The site on this target, a two-component system response regulator from Planctomycetota, posed a mixed chemical problem. Tryptophan, leucine, isoleucine and methionine formed an exposed nonpolar patch, with acidic side chains and lysines around it. A binder had to cover the patch while accommodating those charges.

Target sequence: MNSKKILIIDDEPDILWLTSLMLGKAGYEILTADSGRDVFEIIQNQKPDLLLIDLILPVIYGNWLCKQIKSSEEFKHIPIILFTAYHDIMTAEKAKSLGADGFITKPFEAKELIAKIDNILSESAAL

Starting minibinder, 86 residues: SDDDELRRERRRLRAISRKIRRRLSGEDRKQFRKLVRLADEDDFSEEIIELLEKFRDRLRHDYRLYFRIQYLVEAMKVVREEEKRR

Backbone model:
């Protein structure tokens, strides 16, 4: 049985680990990156099934990263969920304009994150 | 082994809890330390986790601490459910 592979991009090590713990226990294979700098190389080499991108990253903003991935013929098919902070309501509207497939506001419950990922992955597999 | 993995996970949760505690001061630091200790001793029981969630809610104007505590609580719930299945 092939588990789905999720790449989590967040610059906070403890958040990466806690999110990886949550999703790993749900049965996903987890890849992590602590910046946007190497994301294209990771995507190309590891071929994740879904990206979970923190909106606020050092050097490279997550919405810029989302836009770049969705503009790529090679990678635009990969679903992207954006992490947004509780007070970033304008950013959530912008996430839609960038082609993101979903967004999750922080803080979130594990069940809500897992359900969002499952739904998006199921829709992608049906296509 | 699976038992070794759970021990490492709980150790990491304790380390993360200590990082959060250092960002707190005064009575908040003391209360958080007590709640995390009780949660760890009680295998992340629903009752103690609810107390941690109430503590988190008092910090809603400090969203960085609020987020960190929420993530910690959610990870505690995941570890609790994994231990129940074993």
């Amino acid at each position: 049985m092939n588990s789905k592979k999720i790449l989590i991009i967040d610059d906070e090590p403890d958040i990466l680990w806690l999110t990886s713990l949550m999703l790993g226990k749900a049965g996903y294979e987890i890849l992590t990156a602590d910046s946007g700098r190497d994301v294209f190389e990771i995507i190309q080499n590891q071929k994740p099934d879904l990206l979970l991108i923190d909106l606020i990253l050092p050097v490279i903003y997550g919405n810029w990263l989302c836009k770049q991935i969705k503009s790529s013929e090679e990678f635009k098919h990969i679903p992207i969920i954006l992490f947004t902070a509780y007070h970033d309501i304008m950013t959530a509207e912008k996430a839609k304009s960038l082609g993101a497939d979903g967004f999750i506001t922080k803080p979130f419950e594990a069940k809500e994150l897992i359900a969002k990922i499952d739904n998006i992955l199921s829709e992608s597999a049906a296509l | 082994s699976d038992d070794d993995e759970l021990r490492r996970e709980r150790r990491r949760l304790r380390a993360i809890s200590r990082k959060i505690r250092r960002r707190l001061s005064g009575e908040d630091r003391k209360q958080f330390r007590k709640l995390v200790r009780l949660a760890d001793e009680d295998d992340f029981s629903e009752e103690i986790i609810e107390l941690l969630e109430k503590f988190r809610d008092r910090l809603r104007h400090d969203y960085r601490l609020y987020f960190r505590i929420q993530y910690l609580v959610e990870a505690m719930k995941v570890v609790r459910e994994e231990e129940k299945r074993r």

Every structure here was computed, and every verdict on binding was derived from those models rather than measured.

Binder helix 1 lay against target Asp14, Trp17 and Leu21, while helix 4 met Ile15, Leu18, Met22 and the stretch from Lys106 to Ala110. Each candidate was made from, and compared with, the best design so far, called the reference.

## Candidate 1

Binder Leu13 was swapped to Thr and Ile16 to Leu. Both had rested on target Trp17, and Ile16 also on Asp14 and Leu18. The pair was predicted to be severely damaging and was discarded. No reliable binding mode emerged, perhaps because a smaller polar residue and a differently branched one spoiled the fit around the tryptophan.

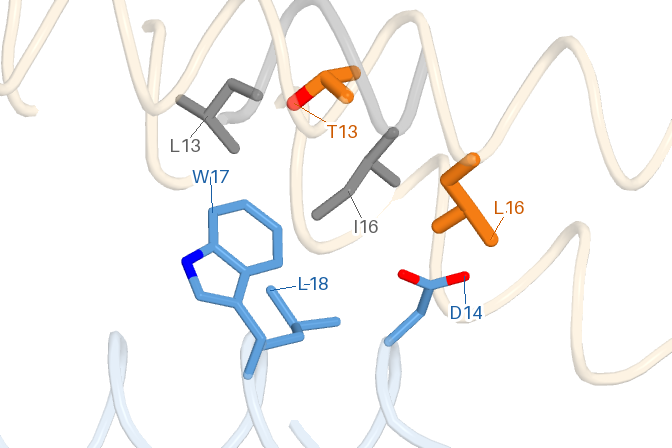
Binder Leu13 to Thr and Ile16 to Leu, with old side chains gray, new ones orange, and target Asp14, Trp17 and Leu18 blue. Each close-up shows one of several predicted models, with close polar atoms joined by dashes; some don't hold up in repeat predictions, and the text doesn't count them.

## Candidate 2

The binder swaps were Phe67 to Tyr and Glu74 to Leu. Phe67 had touched target Ala85, Tyr86, Lys106 and Pro107, while Glu74 met Glu109 and hydrogen-bonded to the Ala110 backbone. Predicted affinity fell sharply, and the reference stood. The binder could not be placed with confidence. Leucine's side chain cannot accept that hydrogen bond, a plausible cost, although the added hydroxyl may also have mattered.

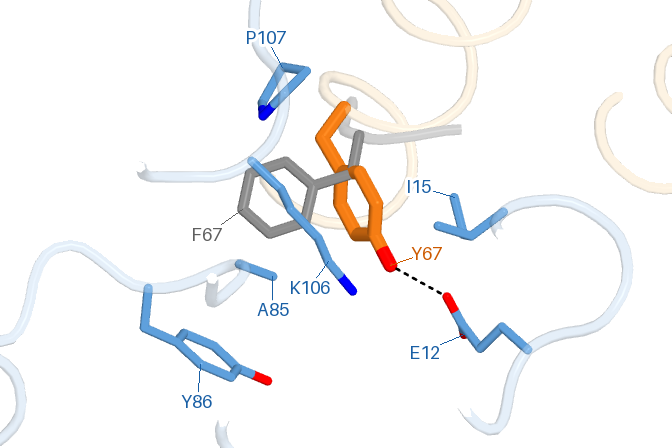
Binder Phe67 to Tyr, among target Ala85, Tyr86, Lys106 and Pro107.

## Candidate 3

Binder Arg7, which had no stable target contact, was changed to Lys, and Tyr71 to Met. The tyrosine had lain against target Ile15, Leu18, Lys106 and Phe108. The swaps were predicted to be tolerated, with essentially no change, and were not adopted. Met71 touched target Leu18, Met22 and Phe108, while binder Phe67 picked up Ile15. This nonpolar surface apparently did not require an aromatic ring.

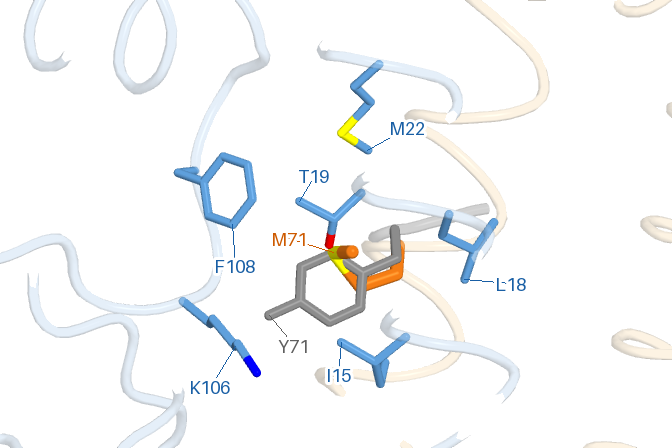
Binder Tyr71 to Met, near target Ile15, Leu18, Met22 and Phe108.

## Candidate 4

This candidate combined binder Lys19 to Gln with Gln70 to Val. Lys19 had formed a salt bridge with target Asp14, and Gln70 had leaned on Pro107. The modelled interaction became far weaker, so neither swap was kept. With no trustworthy complex to inspect, possible causes included the lost charge pair and valine's poor suitability for helices.

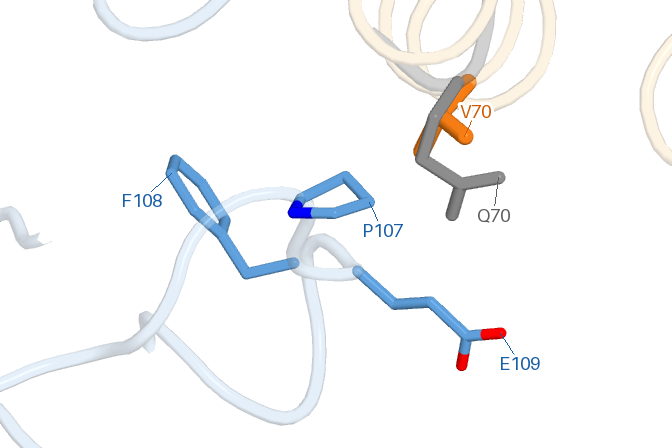
Binder Gln70 to Val, beside target Pro107, Phe108 and Glu109.

## Candidate 5

Binder Ile16, which contacted target Asp14, Trp17 and Leu18, was swapped to Lys, as was Arg68, which paired with target Glu12. Predicted affinity dropped steeply, leaving the reference in place. The binder's position became uncertain. A charge pressed against tryptophan and leucine seemed the likelier problem, though it was not tested alone.

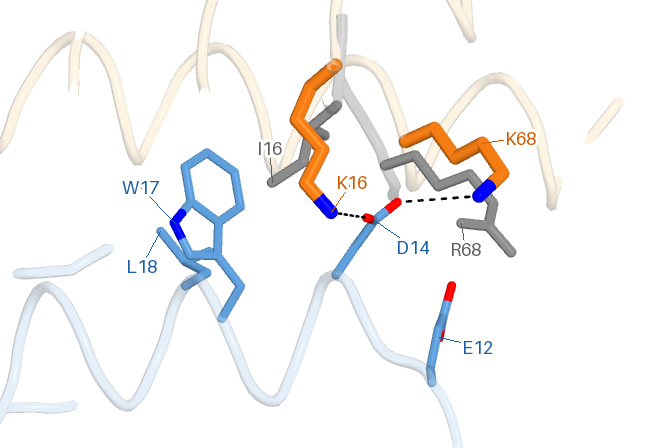
Binder Ile16 to Lys and Arg68 to Lys, with target Glu12, Asp14, Trp17 and Leu18.

## Candidate 6

Binder Arg68 to Lys returned, now with Phe67 to Gln. The arginine had bridged to target Glu12, and the ring had touched Ala85, Tyr86, Lys106 and Pro107. The combination was predicted to be advantageous and became the reference.

Lys68 formed salt bridges with both target Glu12 and Asp14, while Gln67 lay against Ile15 and Lys106 and hydrogen-bonded to Asp54. Binder Tyr63 gained a hydrogen bond to target Lys106. Meanwhile, target Asp14 lost its salt bridge to binder Arg12 and its close packing with Lys19. The new pair probably suited this charged edge better, but their contributions could not be separated.

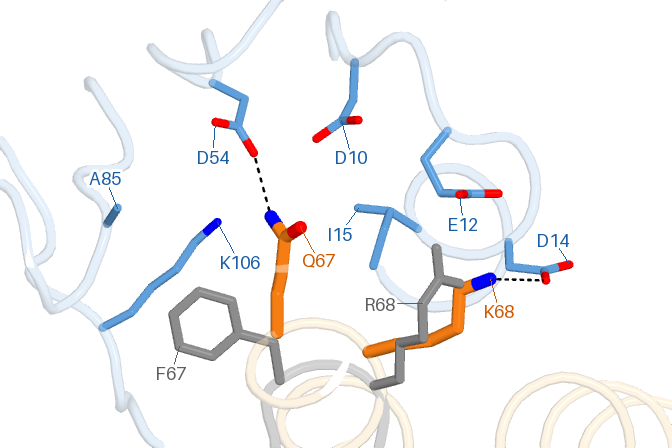
Binder Phe67 to Gln and Arg68 to Lys, with target Glu12, Asp14, Ile15, Asp54 and Lys106.

## Candidate 7

Binder Lys19, a salt-bridge partner of target Asp14, was changed to Asn, and Val78, which touched target Met22 and Lys25, to Phe. The modelled interaction weakened greatly, and both swaps were dropped. Phe78 additionally reached target Leu21 and Ala110, but Asn19 only grazed Asp14. Binder Glu9 lost its bridge to target Lys25, and Ile16 its contact with Leu18. The extra nonpolar contact seemingly did not repay these losses, even with binder Arg12 bridging to Asp14 again.

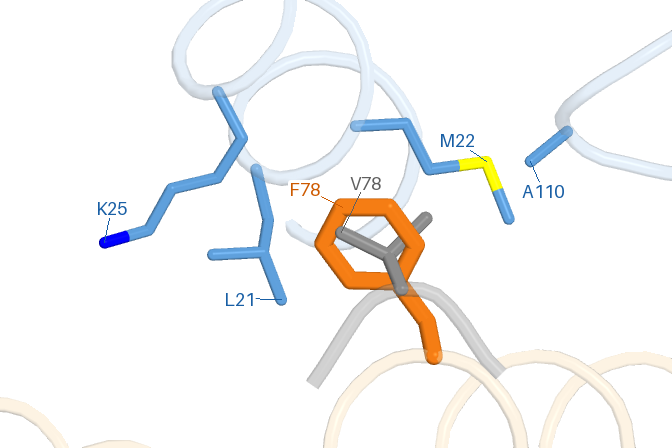
Binder Val78 to Phe, facing target Leu21, Met22, Lys25 and Ala110.

## Candidate 8

The binder received Glu5 to Arg and Glu74 to Asp. Glu5 had paired with target Lys25; Glu74 had touched Met22 and Glu109 and bonded to the Ala110 backbone. Predicted affinity fell, so the reference was retained. Arg5 found no lasting partner, whereas Asp74 preserved the backbone bond. Binder Gln67 moved its hydrogen bond from target Asp54 to the Phe108 backbone, and binder Tyr63 lost its bond to Lys106. Reversing a charge near Lys25 may have contributed to the decline.

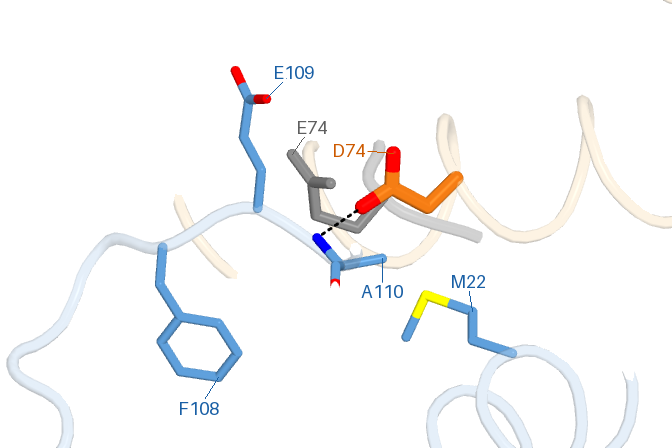
Binder Glu74 to Asp, near target Met22, Glu109 and Ala110.

## Candidate 9

Binder Lys68 and Glu74 were each swapped to Tyr. The former had bridged target Glu12 and Asp14, and the latter had bonded to the Ala110 backbone. This was predicted to be highly damaging and was not carried forward. The model gave no dependable arrangement; bulky neutral rings were probably poor substitutes at two polar attachment points.

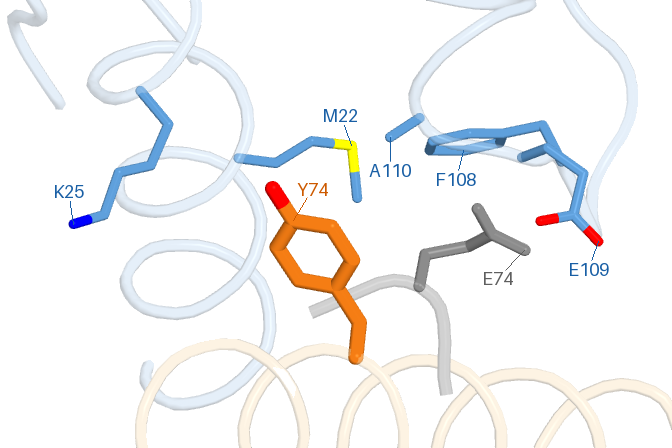
Binder Glu74 to Tyr, with target Met22, Lys25, Glu109 and Ala110.

## Candidate 10

Binder Leu13 to Tyr accompanied Arg64 to Ile. Leu13 had sat against target Trp17, while Arg64 only brushed Asp11 and Ile56. A large fall in predicted affinity left the reference unchanged. The docking was unresolved, but crowding of Trp17 by the larger ring was one possible explanation.

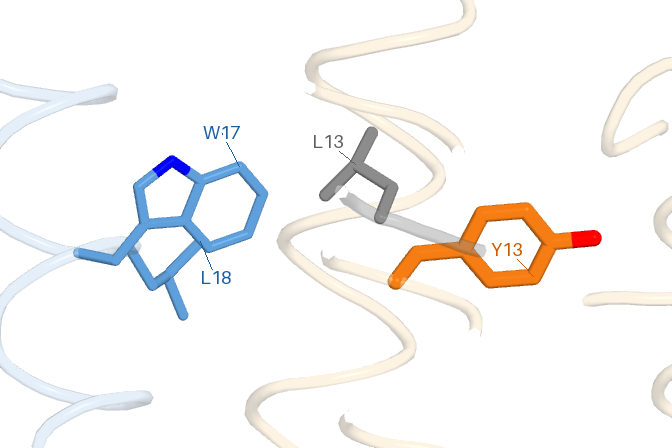
Binder Leu13 to Tyr, beside target Trp17 and Leu18.

## Candidate 11

Binder Gln67 was changed to Ala and Glu74 to Ile. They had hydrogen-bonded to target Asp54 and the Ala110 backbone, respectively. The modelled interaction got much weaker, and the candidate was set aside. No credible complex was obtained, plausibly because neither new side chain could form hydrogen bonds.

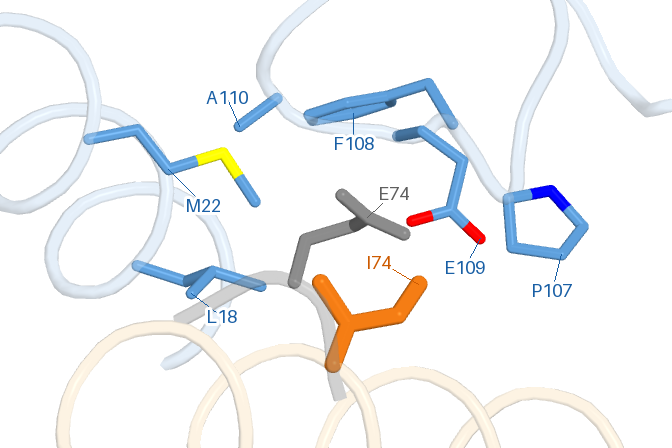
Binder Glu74 to Ile, among target Met22, Phe108, Glu109 and Ala110.

## Candidate 12

Arg60, a binder loop residue resting on target Tyr86, was swapped to His, and binder Lys68, paired with target Glu12 and Asp14, back to Arg. The pair was predicted to be damaging and was not kept. His60 scarcely reached Tyr86, and Arg68 bridged only Glu12, leaving Asp14 to binder Arg12 and Lys19. This suggested that lysine fitted better between the two acids, although the loop swap could share responsibility.

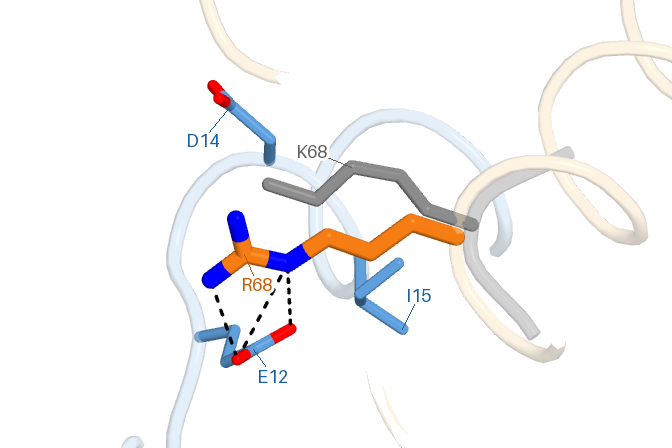
Binder Lys68 to Arg, near target Glu12, Asp14 and Ile15.

## Candidate 13

Binder Tyr71 to Leu was combined with Glu74 to Asp. Tyr71 had contacted target Ile15, Leu18, Met22 and Phe108, and Glu74 had met Met22, Glu109 and the Ala110 backbone. Predicted affinity rose, making this the reference.

Leu71 nestled against target Ile15, Leu18 and Ala110, while Asp74 touched Met22 and Ala110 and retained the backbone bond. Binder Gln70 gained contact with target Glu109. As in candidate 8, binder Gln67 traded target Asp54 for the Phe108 backbone, and Tyr63 lost its hydrogen bond. Since Asp74 occurred in both candidates, it did not ensure a gain; the two shorter side chains may together have allowed a closer fit.

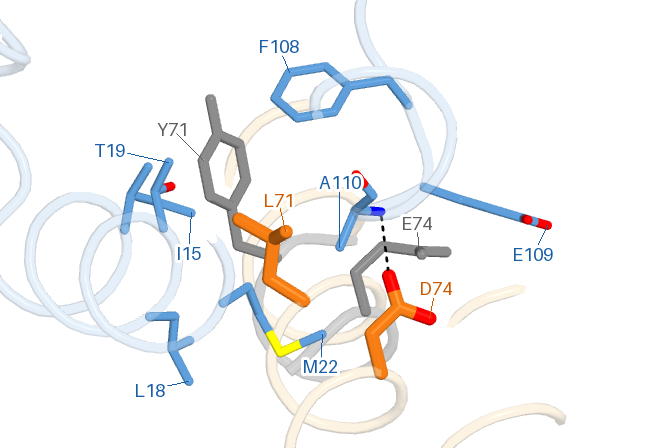
Binder Tyr71 to Leu and Glu74 to Asp, with target Ile15, Leu18, Met22, Phe108 and Ala110.

## Candidate 14

The binder swaps were Glu9 to Gln and Arg64 to Pro. Glu9 had touched target Leu21 and paired with Lys25, while Arg64 had no persistent contact. The modelled interaction weakened markedly, and the reference held. Gln9 lay against target Trp17 instead, Pro64 remained without a partner, and binder Leu71 shifted from target Ala110 to Phe108. Both the missing salt bridge and a proline within helix 4 were plausible causes.

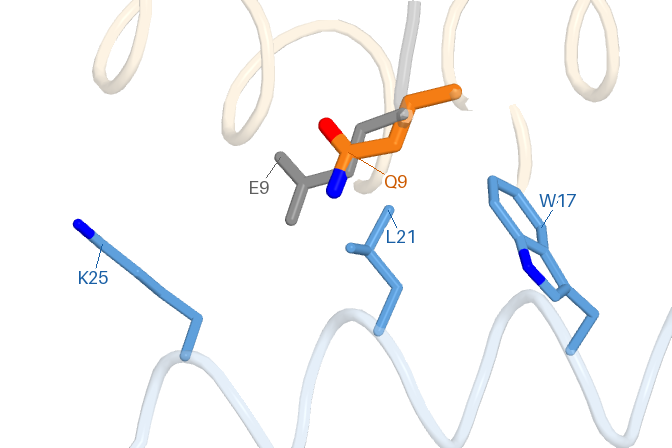
Binder Glu9 to Gln, facing target Trp17, Leu21 and Lys25.

## Candidate 15

Binder Glu9, the partner of target Lys25, was swapped to Tyr, and Leu71, which touched target Ile15, Leu18 and Ala110, to Phe. Predicted affinity fell heavily, so neither was adopted. Tyr9 covered target Trp17 and Leu21 without a salt bridge, and Phe71 exchanged Ile15 for Phe108. Loss of the charge pair again seemed costly, possibly compounded by the ring's different fit.

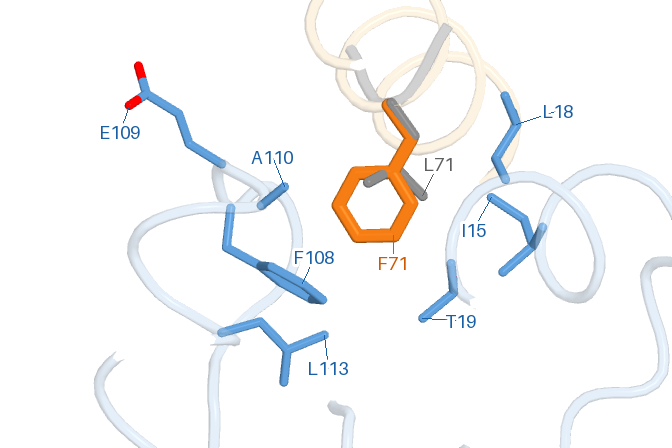
Binder Leu71 to Phe, among target Ile15, Leu18, Phe108 and Ala110.

## Candidate 16

Binder Leu71 was changed to Glu and Ala75 to Leu. Leu71 had sat on target Ile15, Leu18 and Ala110, while Ala75 lightly touched Leu18, Leu21 and Met22. The swaps were predicted to be strongly damaging and were rejected. No convincing placement was found. Burying a carboxylate was probably unfavorable, and Leu75 may have lacked room.

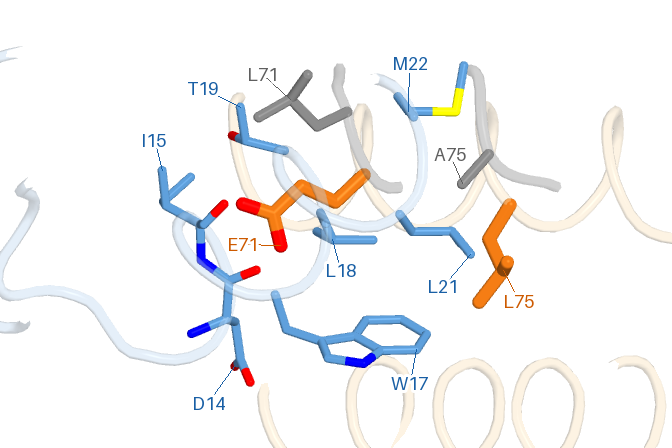
Binder Leu71 to Glu and Ala75 to Leu, overlaid on the reference's pose, with target Ile15, Leu18, Leu21 and Met22.

## The resulting design

Candidate 13 was the best overall, with a modelled interaction far stronger than at the start and a confidently predicted interface. It carried Phe67 to Gln, Arg68 to Lys, Tyr71 to Leu and Glu74 to Asp.

Final sequence: SDDDELRRERRRLRAISRKIRRRLSGEDRKQFRKLVRLADEDDFSEEIIELLEKFRDRLRHDYRLYQKIQLLVDAMKVVREEEKRR

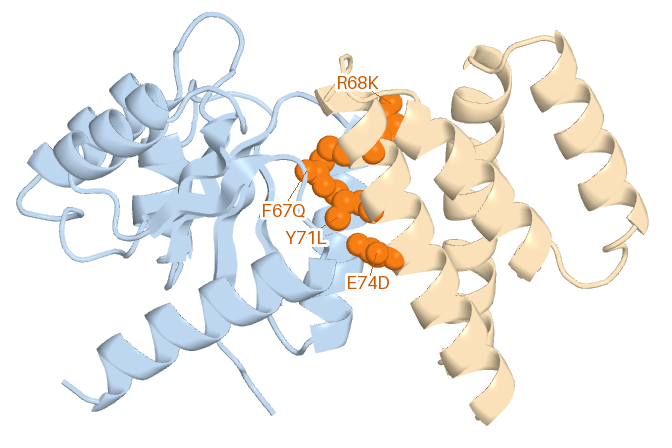
The final complex, with the target pale blue, the binder pale orange and side chains differing from the start as orange spheres.

Because swaps came in pairs, the preferences of individual positions remained inferences. The predictions favored an aliphatic center, with binder Leu13 and Ile16 on target Trp17, Leu71 against Ile15, Leu18 and Ala110, and Val78 on Met22. Around it they favored complementary charges: an acid at binder position 9 for target Lys25, and lysines at 19 and 68 for Asp14, the latter also reaching Glu12. Glutamine at binder position 67 and an acid at 74 supplied hydrogen bonds to the target backbone at Phe108 and Ala110. The predictions disfavored candidates that put charge into the nonpolar center, removed those salt bridges, added rings at 13 or 78, or replaced the acid at 74 with an aliphatic or aromatic side chain.